Researcher: The target is a glutaredoxin domain-containing protein from Gammaproteobacteria: MIEIWSKPNCVFCDKAEMLCKMKSLEYKKYMLDVDYSREDFMEKFPEARTFPQITMDGNYIGGFTELDAHLA

The starting nanobody, numbered sequentially along its chain, is: QVQLVETGGGLVQAGGSLRLSCVASGGTSSIGNMGWFRQAPGKERDFVAGIDWYTGGTYYQDSVKGRFTISRDNAKNTVYLQMNSLKPEDTAVYYCKAVGGNYVGPEDGPGVWGRGTLVTVSS

Modelled complex:
């Protein structure tokens, strides 16, 4: 199960979601300030500087580039 | 392409208030986060407050929480910093910054800076 920590107006967030759809992968998308707070994000991903941030089966993958490479 | 212009700086006595404005122009559709930084003489430029342009979520340096409020008016492409209960240590040049939509906050990416506005708080 892929989990995508997203925000509005984020091109790479949209690309990550679309990649999951195109590969028919089960995923869940969370939206900043709707599903989680900025504090929650920084606690979970303390070194993150960009969106999205992605876990697979609870394991940290990284952003879109890392997901894309992982699924290649 | 994005240009930022700060206004509202000046001289104020300790305990007073000021409101800074930052007007964005040019390719403003690319803005994801905006924020305020400040630089006191001889110091590094430090983060003060930020706002997510689309969600409206705000965040603050601990030393200004409860005294400063960042807000936005998207129709005017403007971000404000309401500074209350000002202290001499708040004296600095205040800079507005805008970064793209994929960055977590204004400190996390390259962006566009304004020219700054001087705030002087006298004791």
């Amino acid at each position: 199960m892929i989990e995508i920590w997203s925000k509005p107006n984020c091109v790479f967030c949209d690309k990550a979601e679309m990649l999951c759809k195109m590969k028919s992968l089960e995923y869940k998308k969370y939206m900043l300030d709707v599903d989680y707070s900025r504090e929650d994000f920084m606690e979970k991903f303390p070194e993150a500087r960009t969106f999205p941030q992605i876990t697979m089966d609870g394991n940290y993958i990284g952003g879109f580039t890392e997901l894309d490479a992982h699924l290649a | 392409q994005v240009q930022l212009v700060e206004t509202g700086g000046g001289l104020v006595q300790a305990g007073g208030s000021l409101r800074l404005s930052c007007v964005a122009s040019g390719g403003t559709s690319s803005i994801g986060n905006m924020g305020w930084f400040r630089q006191a003489p001889g110091k590094e430029r430090d983060f003060v407050a930020g706002i997510d342009w689309y969600t409206g979520g705000t965040y603050y340096q601990d030393s200004v929480k409860g005294r400063f409020t960042i807000s936005r008016d998207n129709a005017k492409n403007t971000v404000y910093l309401q500074m209350n209960s000002l202290k001499p240590e708040d004296t600095a040049v205040y800079y507005c910054k805008a970064v793209g939509g994929n960055y977590v906050g204004p400190e996390d990416g390259p962006g566009v800076w304004g020219r700054g506005t001087l705030v002087t708080v006298s004791s």

Modeller: All structures and binding effects here are computed predictions rather than laboratory measurements.

Researcher: Does D to Y at binder position 108, in CDR3, weaken binding?

Modeller: No, it is predicted to strengthen it, and this candidate becomes the current lead. The aspartate makes a salt bridge and a backbone hydrogen bond to target R49; tyrosine gives up both but still rests against that arginine. Meanwhile, binder V104 gains packing against target R38, and binder E107 forms a salt bridge with it. Those gains may outweigh the losses.

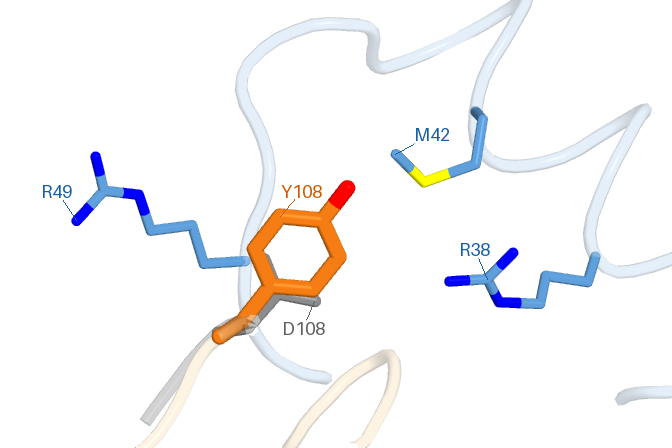
D to Y at position 108 near target R38, M42 and R49, with the old side chain gray, the new one orange and target residues blue. In every panel, a dashed line is a polar contact in that particular model; a bond that most other predictions lack is treated as absent in the text.

Researcher: Can you tell me whether T to I at position 28, with D to E at 52, improves or worsens binding?

Modeller: Neither; the prediction looks neutral, so the lead stays. Position 28, in CDR1, has no steady target contact either way. In CDR2, the longer glutamate keeps the salt bridge to target K7 and reaches target L32, while binder V104 loses its packing on target R38. Either acid seems able to serve the lysine.

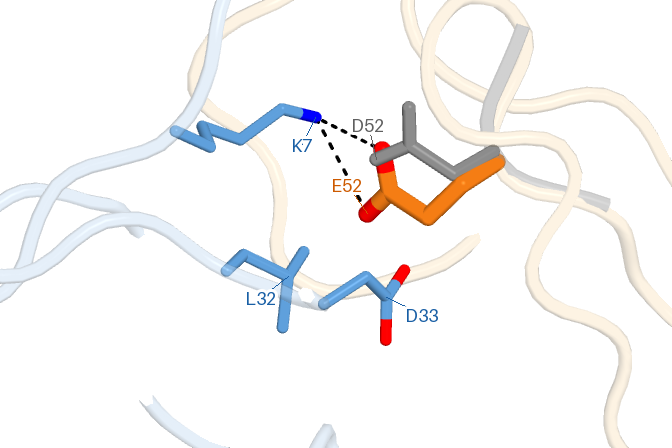
D to E at position 52, with target K7, L32 and D33.

Researcher: Briefly: S to R at position 29, D to L at 52, Y to D at 108, and binding?

Modeller: They severely impair predicted binding, and the candidate cannot be placed confidently. In the lead, binder S29 makes a backbone hydrogen bond to target N9, binder D52 pairs with target K7, and binder Y108 lies against target R49. Leucine cannot form a salt bridge, a plausible cost, though no mutation is isolated.

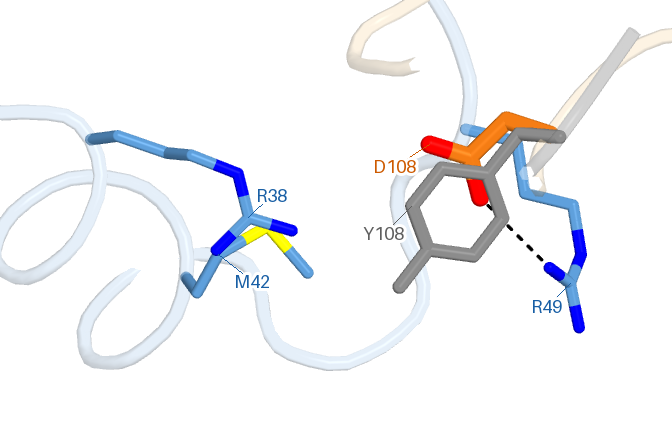
Y to D at position 108, with target R38, M42 and R49.

Researcher: Would I to T at position 31, V to P at 104 and E to D at 107 strengthen the grip?

Modeller: No, the modelled grip is far weaker, with no reliable pose. Binder I31 only grazes target N9 in the lead, and binder E107 pairs with target R38. Binder V104 nestles among target R38, F41, R49, T50 and F51, with backbone hydrogen bonds to both arginines. Proline lacks an amide hydrogen and restricts the backbone, so it could disrupt that arrangement.

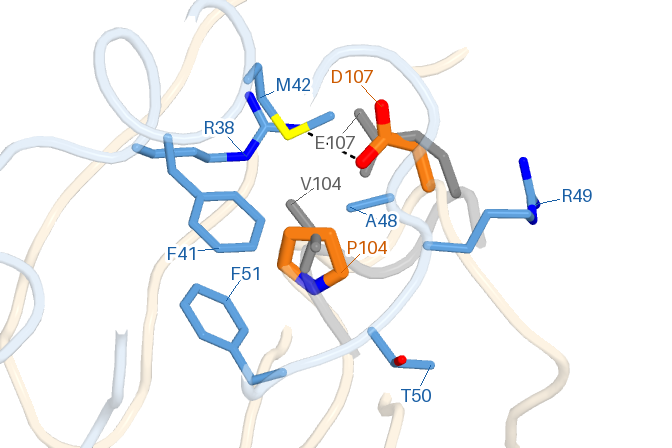
V to P at position 104 and E to D at 107, with target residues including R38, F41, R49 and F51.

Researcher: What would you expect Y to V at position 59 and N to S at 102 to do to binding, if anything?

Modeller: Probably nothing, by the prediction, so neither is kept. The CDR2 valine still meets target R38, and the CDR3 serine preserves the backbone-to-backbone hydrogen bond with target F51, which needs no particular side-chain group. Binder V104 loses its backbone bond to target R38 without evident net cost.

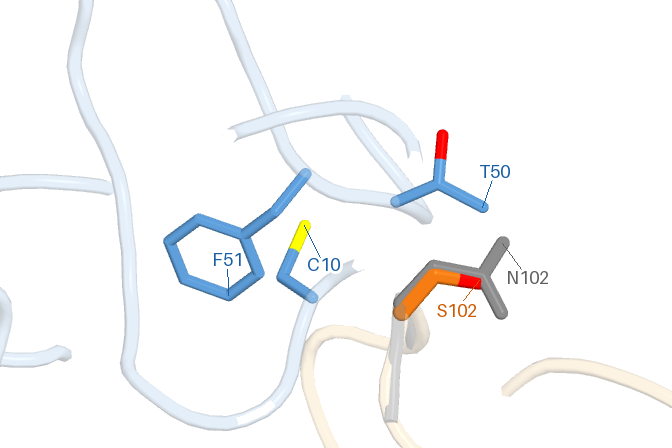
N to S at position 102, with target C10, T50 and F51.

Researcher: Is the candidate with N to I at position 102 and Y to V at 108 a weaker or stronger partner?

Modeller: Much weaker, it appears from the prediction, and its placement is uncertain. In the lead, these positions bond to the backbone of target F51 and lean on target R49, respectively. Both replacements branch close to the backbone and might distort CDR3, but their separate effects are unknown.

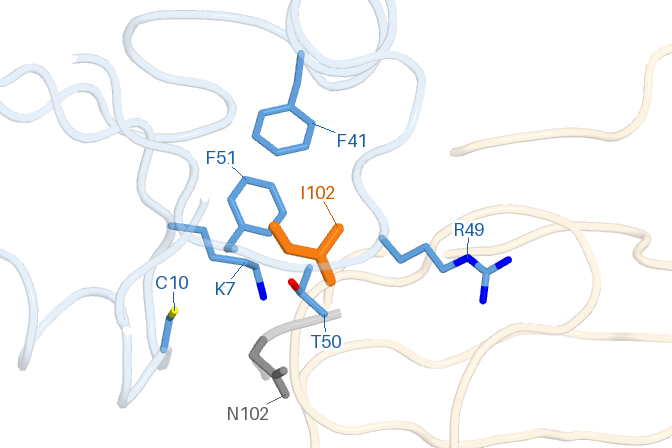
N to I at position 102, overlaid on the lead's pose, with target residues including C10, T50 and F51.

Researcher: Does combining T to I at position 55, Y to F at 59 and V to I at 104 weaken binding?

Modeller: Yes, it is predicted to. Binder I55 still touches target P8, L32 and D33 but, lacking a hydroxyl, loses the hydrogen bond to D33. Binder F59 stays against target R38. Binder I104 reaches target M42 but loses contact with target T50 and the backbone bond to target R38. The added hydrophobicity seemingly fails to repay those losses.

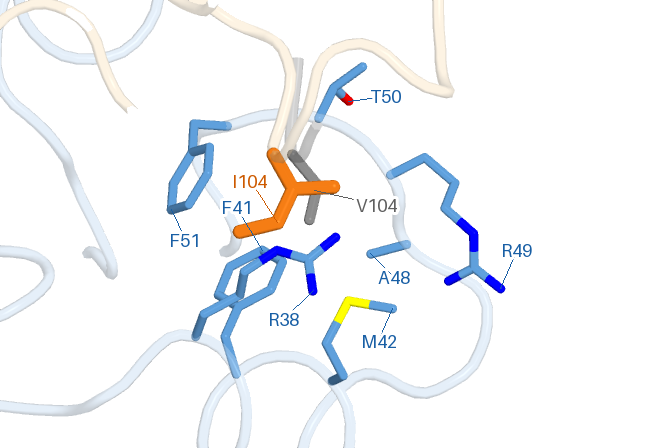
V to I at position 104, with target residues including R38, F41, M42 and T50.

Researcher: Do D to Q at position 52, T to F at 55 and G to T at 101 improve or worsen binding?

Modeller: They worsen predicted binding greatly, leaving no trustworthy pose. Glutamine removes the charge facing target K7, and phenylalanine removes the hydroxyl facing target D33. Threonine adds bulk where binder G101, in CDR3, bonds through its backbone to target K7. Any of these could upset this polar patch.

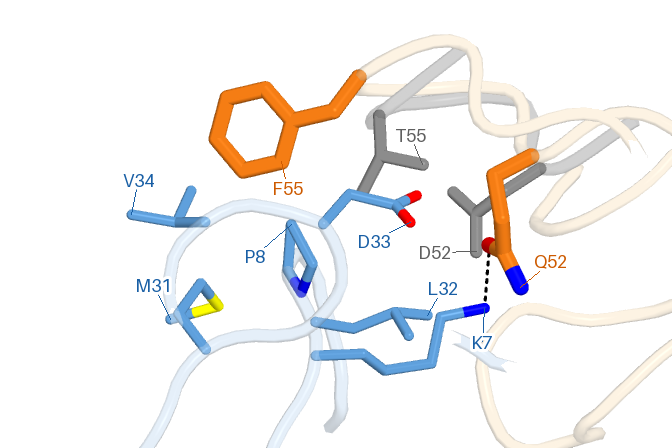
T to F at position 55 and D to Q at 52, with target residues including K7, P8, L32 and D33.

Researcher: Briefly: N to W at position 33, N to G at 102, and binding?

Modeller: They improve predicted binding, and both enter the current lead. In CDR1, binder N33 only brushes target K7, whereas tryptophan spreads across target K7, L32 and R38. Its broad ring plausibly suits the leucine and the hydrocarbon stems of lysine and arginine. Glycine retains the backbone bond to target F51 and may help the loop turn, so neither mutation earns sole credit. Binder Y59 gains a hydrogen bond to target R38, while binder Y54 loses one to target N9 and binder V104 stops packing against target R38.

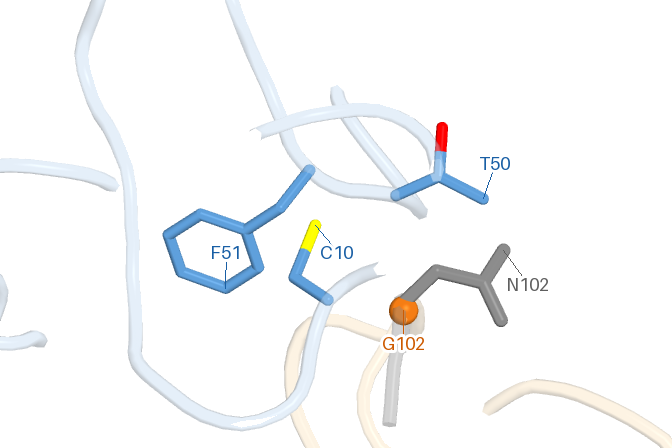
N to G at position 102, with target C10, T50 and F51.

Researcher: Would Y to R at position 54, T to A at 55 and G to S at 101 strengthen the grip?

Modeller: No, they weaken the computed grip sharply. Arginine gains a hydrogen bond to target N9 but abandons the tyrosine's contact with target P8. Alanine also leaves that proline and loses the hydrogen bond to target D33. Serine keeps the backbone bond to target K7 and adds a bond to target N9's backbone, while binder I31 loses the backbone bond it makes to N9 in the current lead. New hydrogen bonds apparently cannot offset what is lost.

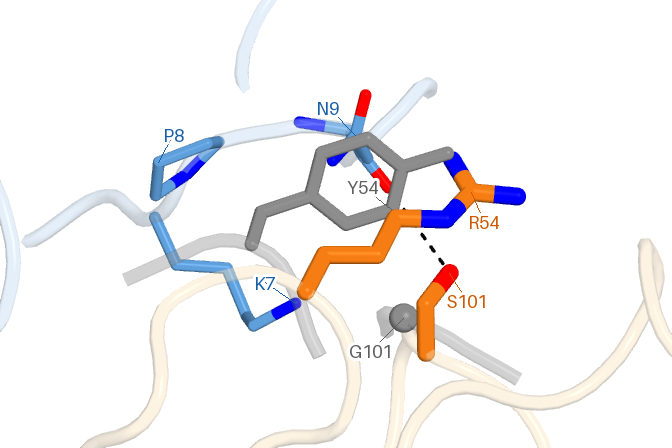
G to S at position 101 and Y to R at 54, with target K7, P8 and N9.

Researcher: What would you expect S to E at position 30 to do to binding?

Modeller: Probably nothing; predicted binding is about level, and the lead stands. Either residue merely skims target N9, so the added charge seems to find no partner. Binder W33 loses contact with target L32 without a clear penalty.

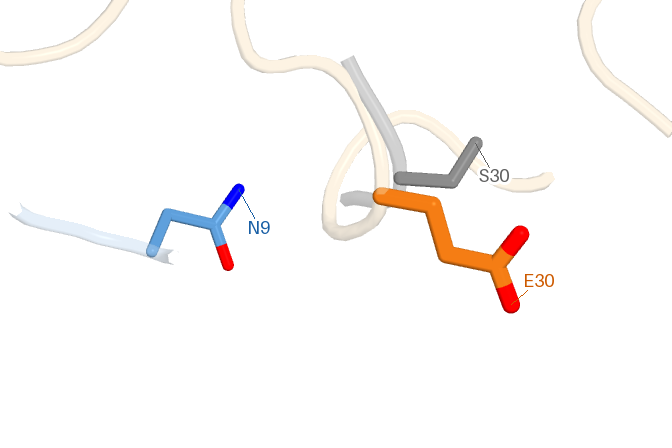
S to E at position 30, with target N9.

Researcher: Is the candidate with D to S at position 52 and G to Y at 102 a weaker or stronger partner?

Modeller: Weaker, as modelled. Serine forfeits the salt bridge to target K7 and hardly reaches target L32 and D33. Tyrosine keeps the backbone bond to target F51 and adds packing on target F12 and T50. Binder G57 gains a backbone bond to target D33, but binder I31 loses its bond to target N9 and binder W33 comes off target K7. Loosening the hold on that lysine may outweigh the gains.

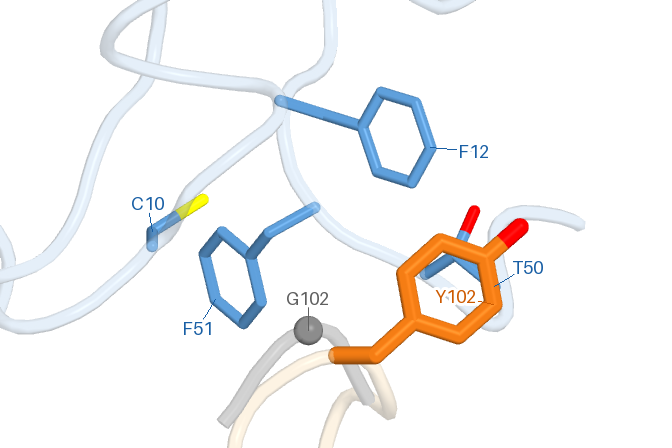
G to Y at position 102, with target C10, F12, T50 and F51.

Researcher: Does S to E at position 30, with G to D at 100, weaken binding?

Modeller: No, predicted binding looks unaffected, and the lead is unchanged. Position 30 still only grazes target N9, and position 100, in CDR3, makes no lasting contact before or after. Both acids are probably tolerated because they lie outside the main interface.

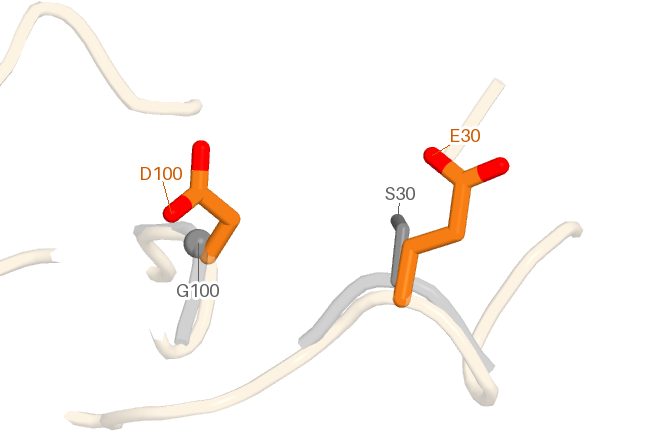
S to E at position 30 and G to D at 100, with no target residue close enough to draw.

Researcher: Can you tell me whether G to E at position 32, with Y to H at 108, improves or worsens binding?

Modeller: It worsens predicted binding greatly, and no dependable pose emerges. Binder G32 sits just within reach of target K7 and N9, where glutamate may not fit despite its complementary charge. Histidine would offer target R49 a smaller ring than tyrosine does. Either could be responsible.

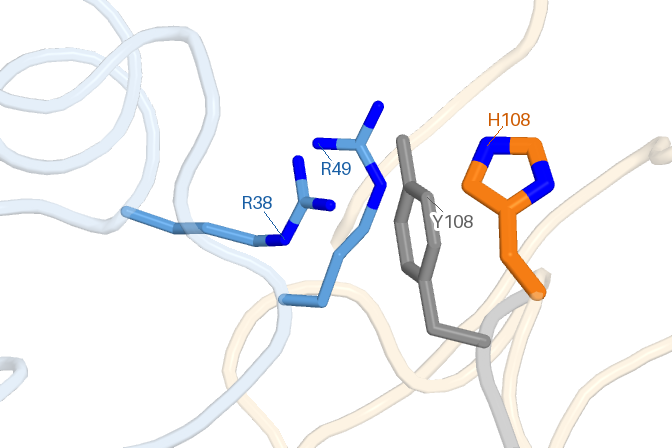
Y to H at position 108, overlaid on the lead's pose, with target R38 and R49.

Researcher: Briefly: Y to H at position 103, V to I at 104, Y to L at 108, and binding?

Modeller: They badly impair predicted binding, with the pose unresolved. In the lead, binder Y103 rests on target T50 and binder Y108 on target R49, while binder V104 fits among target F41, M42 and A48 through F51. Reshaping all three may spoil CDR3's fit.

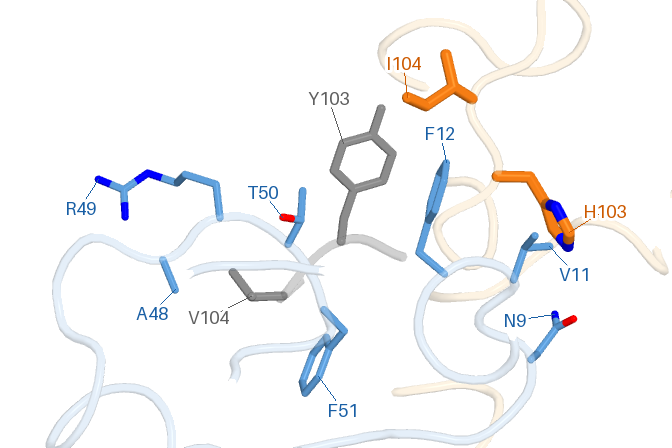
V to I at position 104 and Y to H at 103, overlaid on the lead's pose, with target residues including R49, T50 and F51.

Researcher: Would T to M at position 55 and V to S at 104 strengthen the grip?

Modeller: No, the expected grip is far weaker, and the binder has no convincing placement. Methionine cannot reproduce threonine's hydrogen bond to target D33. Serine puts a small polar group where valine meets target F41, M42 and F51, probably a poor match for those nonpolar side chains.

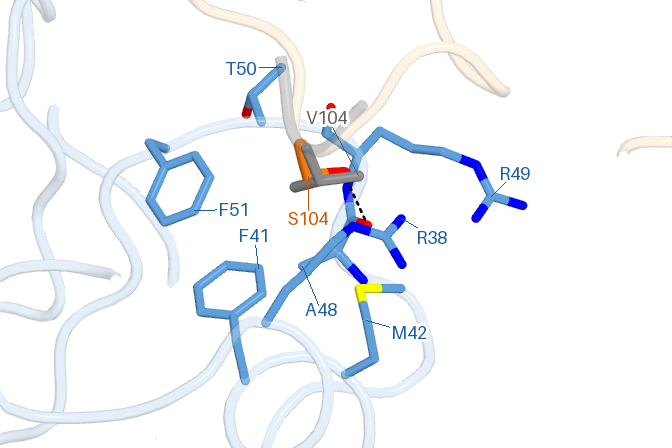
V to S at position 104, with target residues including F41, M42 and F51.

Researcher: What would you expect from G to L at position 57 and V to P at 104?

Modeller: Probably much weaker binding; the prediction gives no secure pose. Leucine adds bulk where the CDR2 glycine lightly touches target D33. Proline again threatens position 104's backbone bonding to target R38 and R49. Both proline candidates fare poorly, although neither tests it alone.

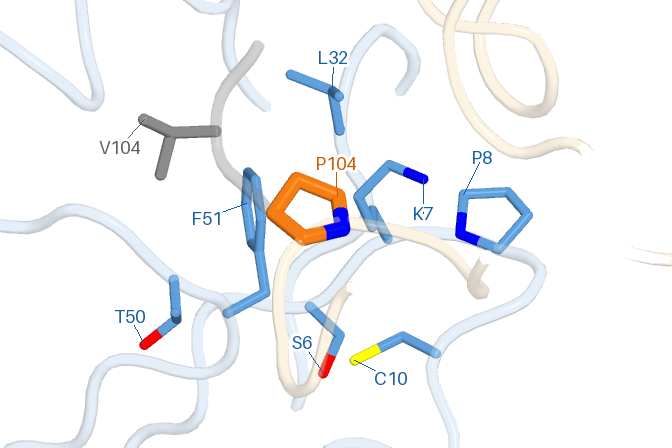
V to P at position 104, overlaid on the lead's pose, with target residues including K7, T50 and F51.

Researcher: Is the candidate with S to E at position 30, I to L at 31 and G to D at 100 a weaker or stronger partner?

Modeller: Stronger, the prediction suggests, and all three enter the current lead. The two acids together look neutral without leucine, which points to position 31, at least in their company. The contacts don't explain the gain: leucine keeps the same backbone bond to target N9, neither acid steadily touches the target, and binder E107 loses its salt bridge to target R38.

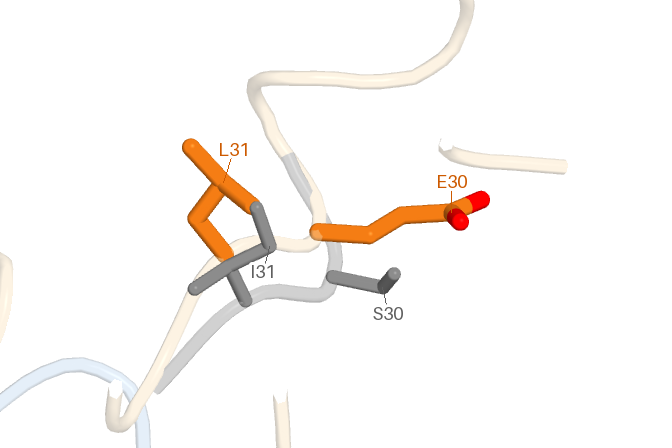
I to L at position 31 and S to E at 30, with no target residue close enough to draw.

Researcher: Which design is best overall?

Modeller: That candidate, with a confident modelled interface and far better predicted binding than the start. It carries E30, L31, W33, D100, G102 and Y108: QVQLVETGGGLVQAGGSLRLSCVASGGTSELGWMGWFRQAPGKERDFVAGIDWYTGGTYYQDSVKGRFTISRDNAKNTVYLQMNSLKPEDTAVYYCKAVDGGYVGPEYGPGVWGRGTLVTVSS

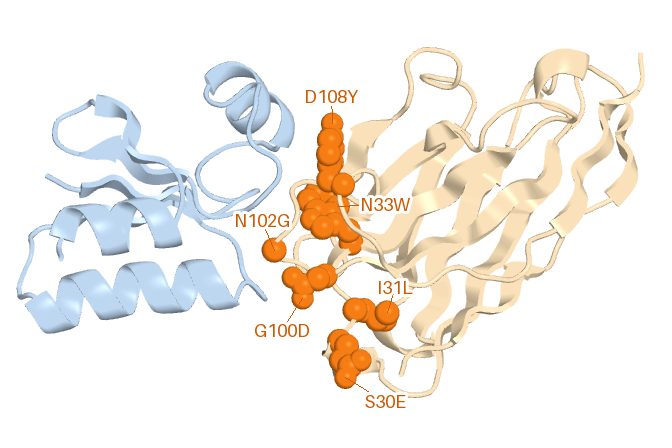
The whole final complex, with the target pale blue, the binder pale orange and side chains that differ from the start as orange spheres.

Researcher: What does this target want from a binder?

Modeller: The predictions favor a compact, nonpolar valine at binder position 104, set against target F41, M42 and F51 and bonded to target R49's backbone. They favor tyrosines at binder 103 and 108 against target T50 and R49, and a small residue at binder 102 pairing with target F51's backbone.

Around target K7, they favor an acid at binder 52, tryptophan at 33 and glycine at 101. Binder Y54 and T55 cover target P8, with the threonine's hydroxyl serving target D33, and binder L31 offers a backbone bond to target N9. Binder 59 can meet target R38 as tyrosine or valine, while 30 and 100 tolerate acids.

The predictions disfavor candidates that remove the charge at binder 52 or the hydroxyl at 55, replace the glycines at 32 or 101, give up tyrosine at 108, or put proline, serine or isoleucine at 104. Those warnings all come from combined mutations, so each position's share remains an inference.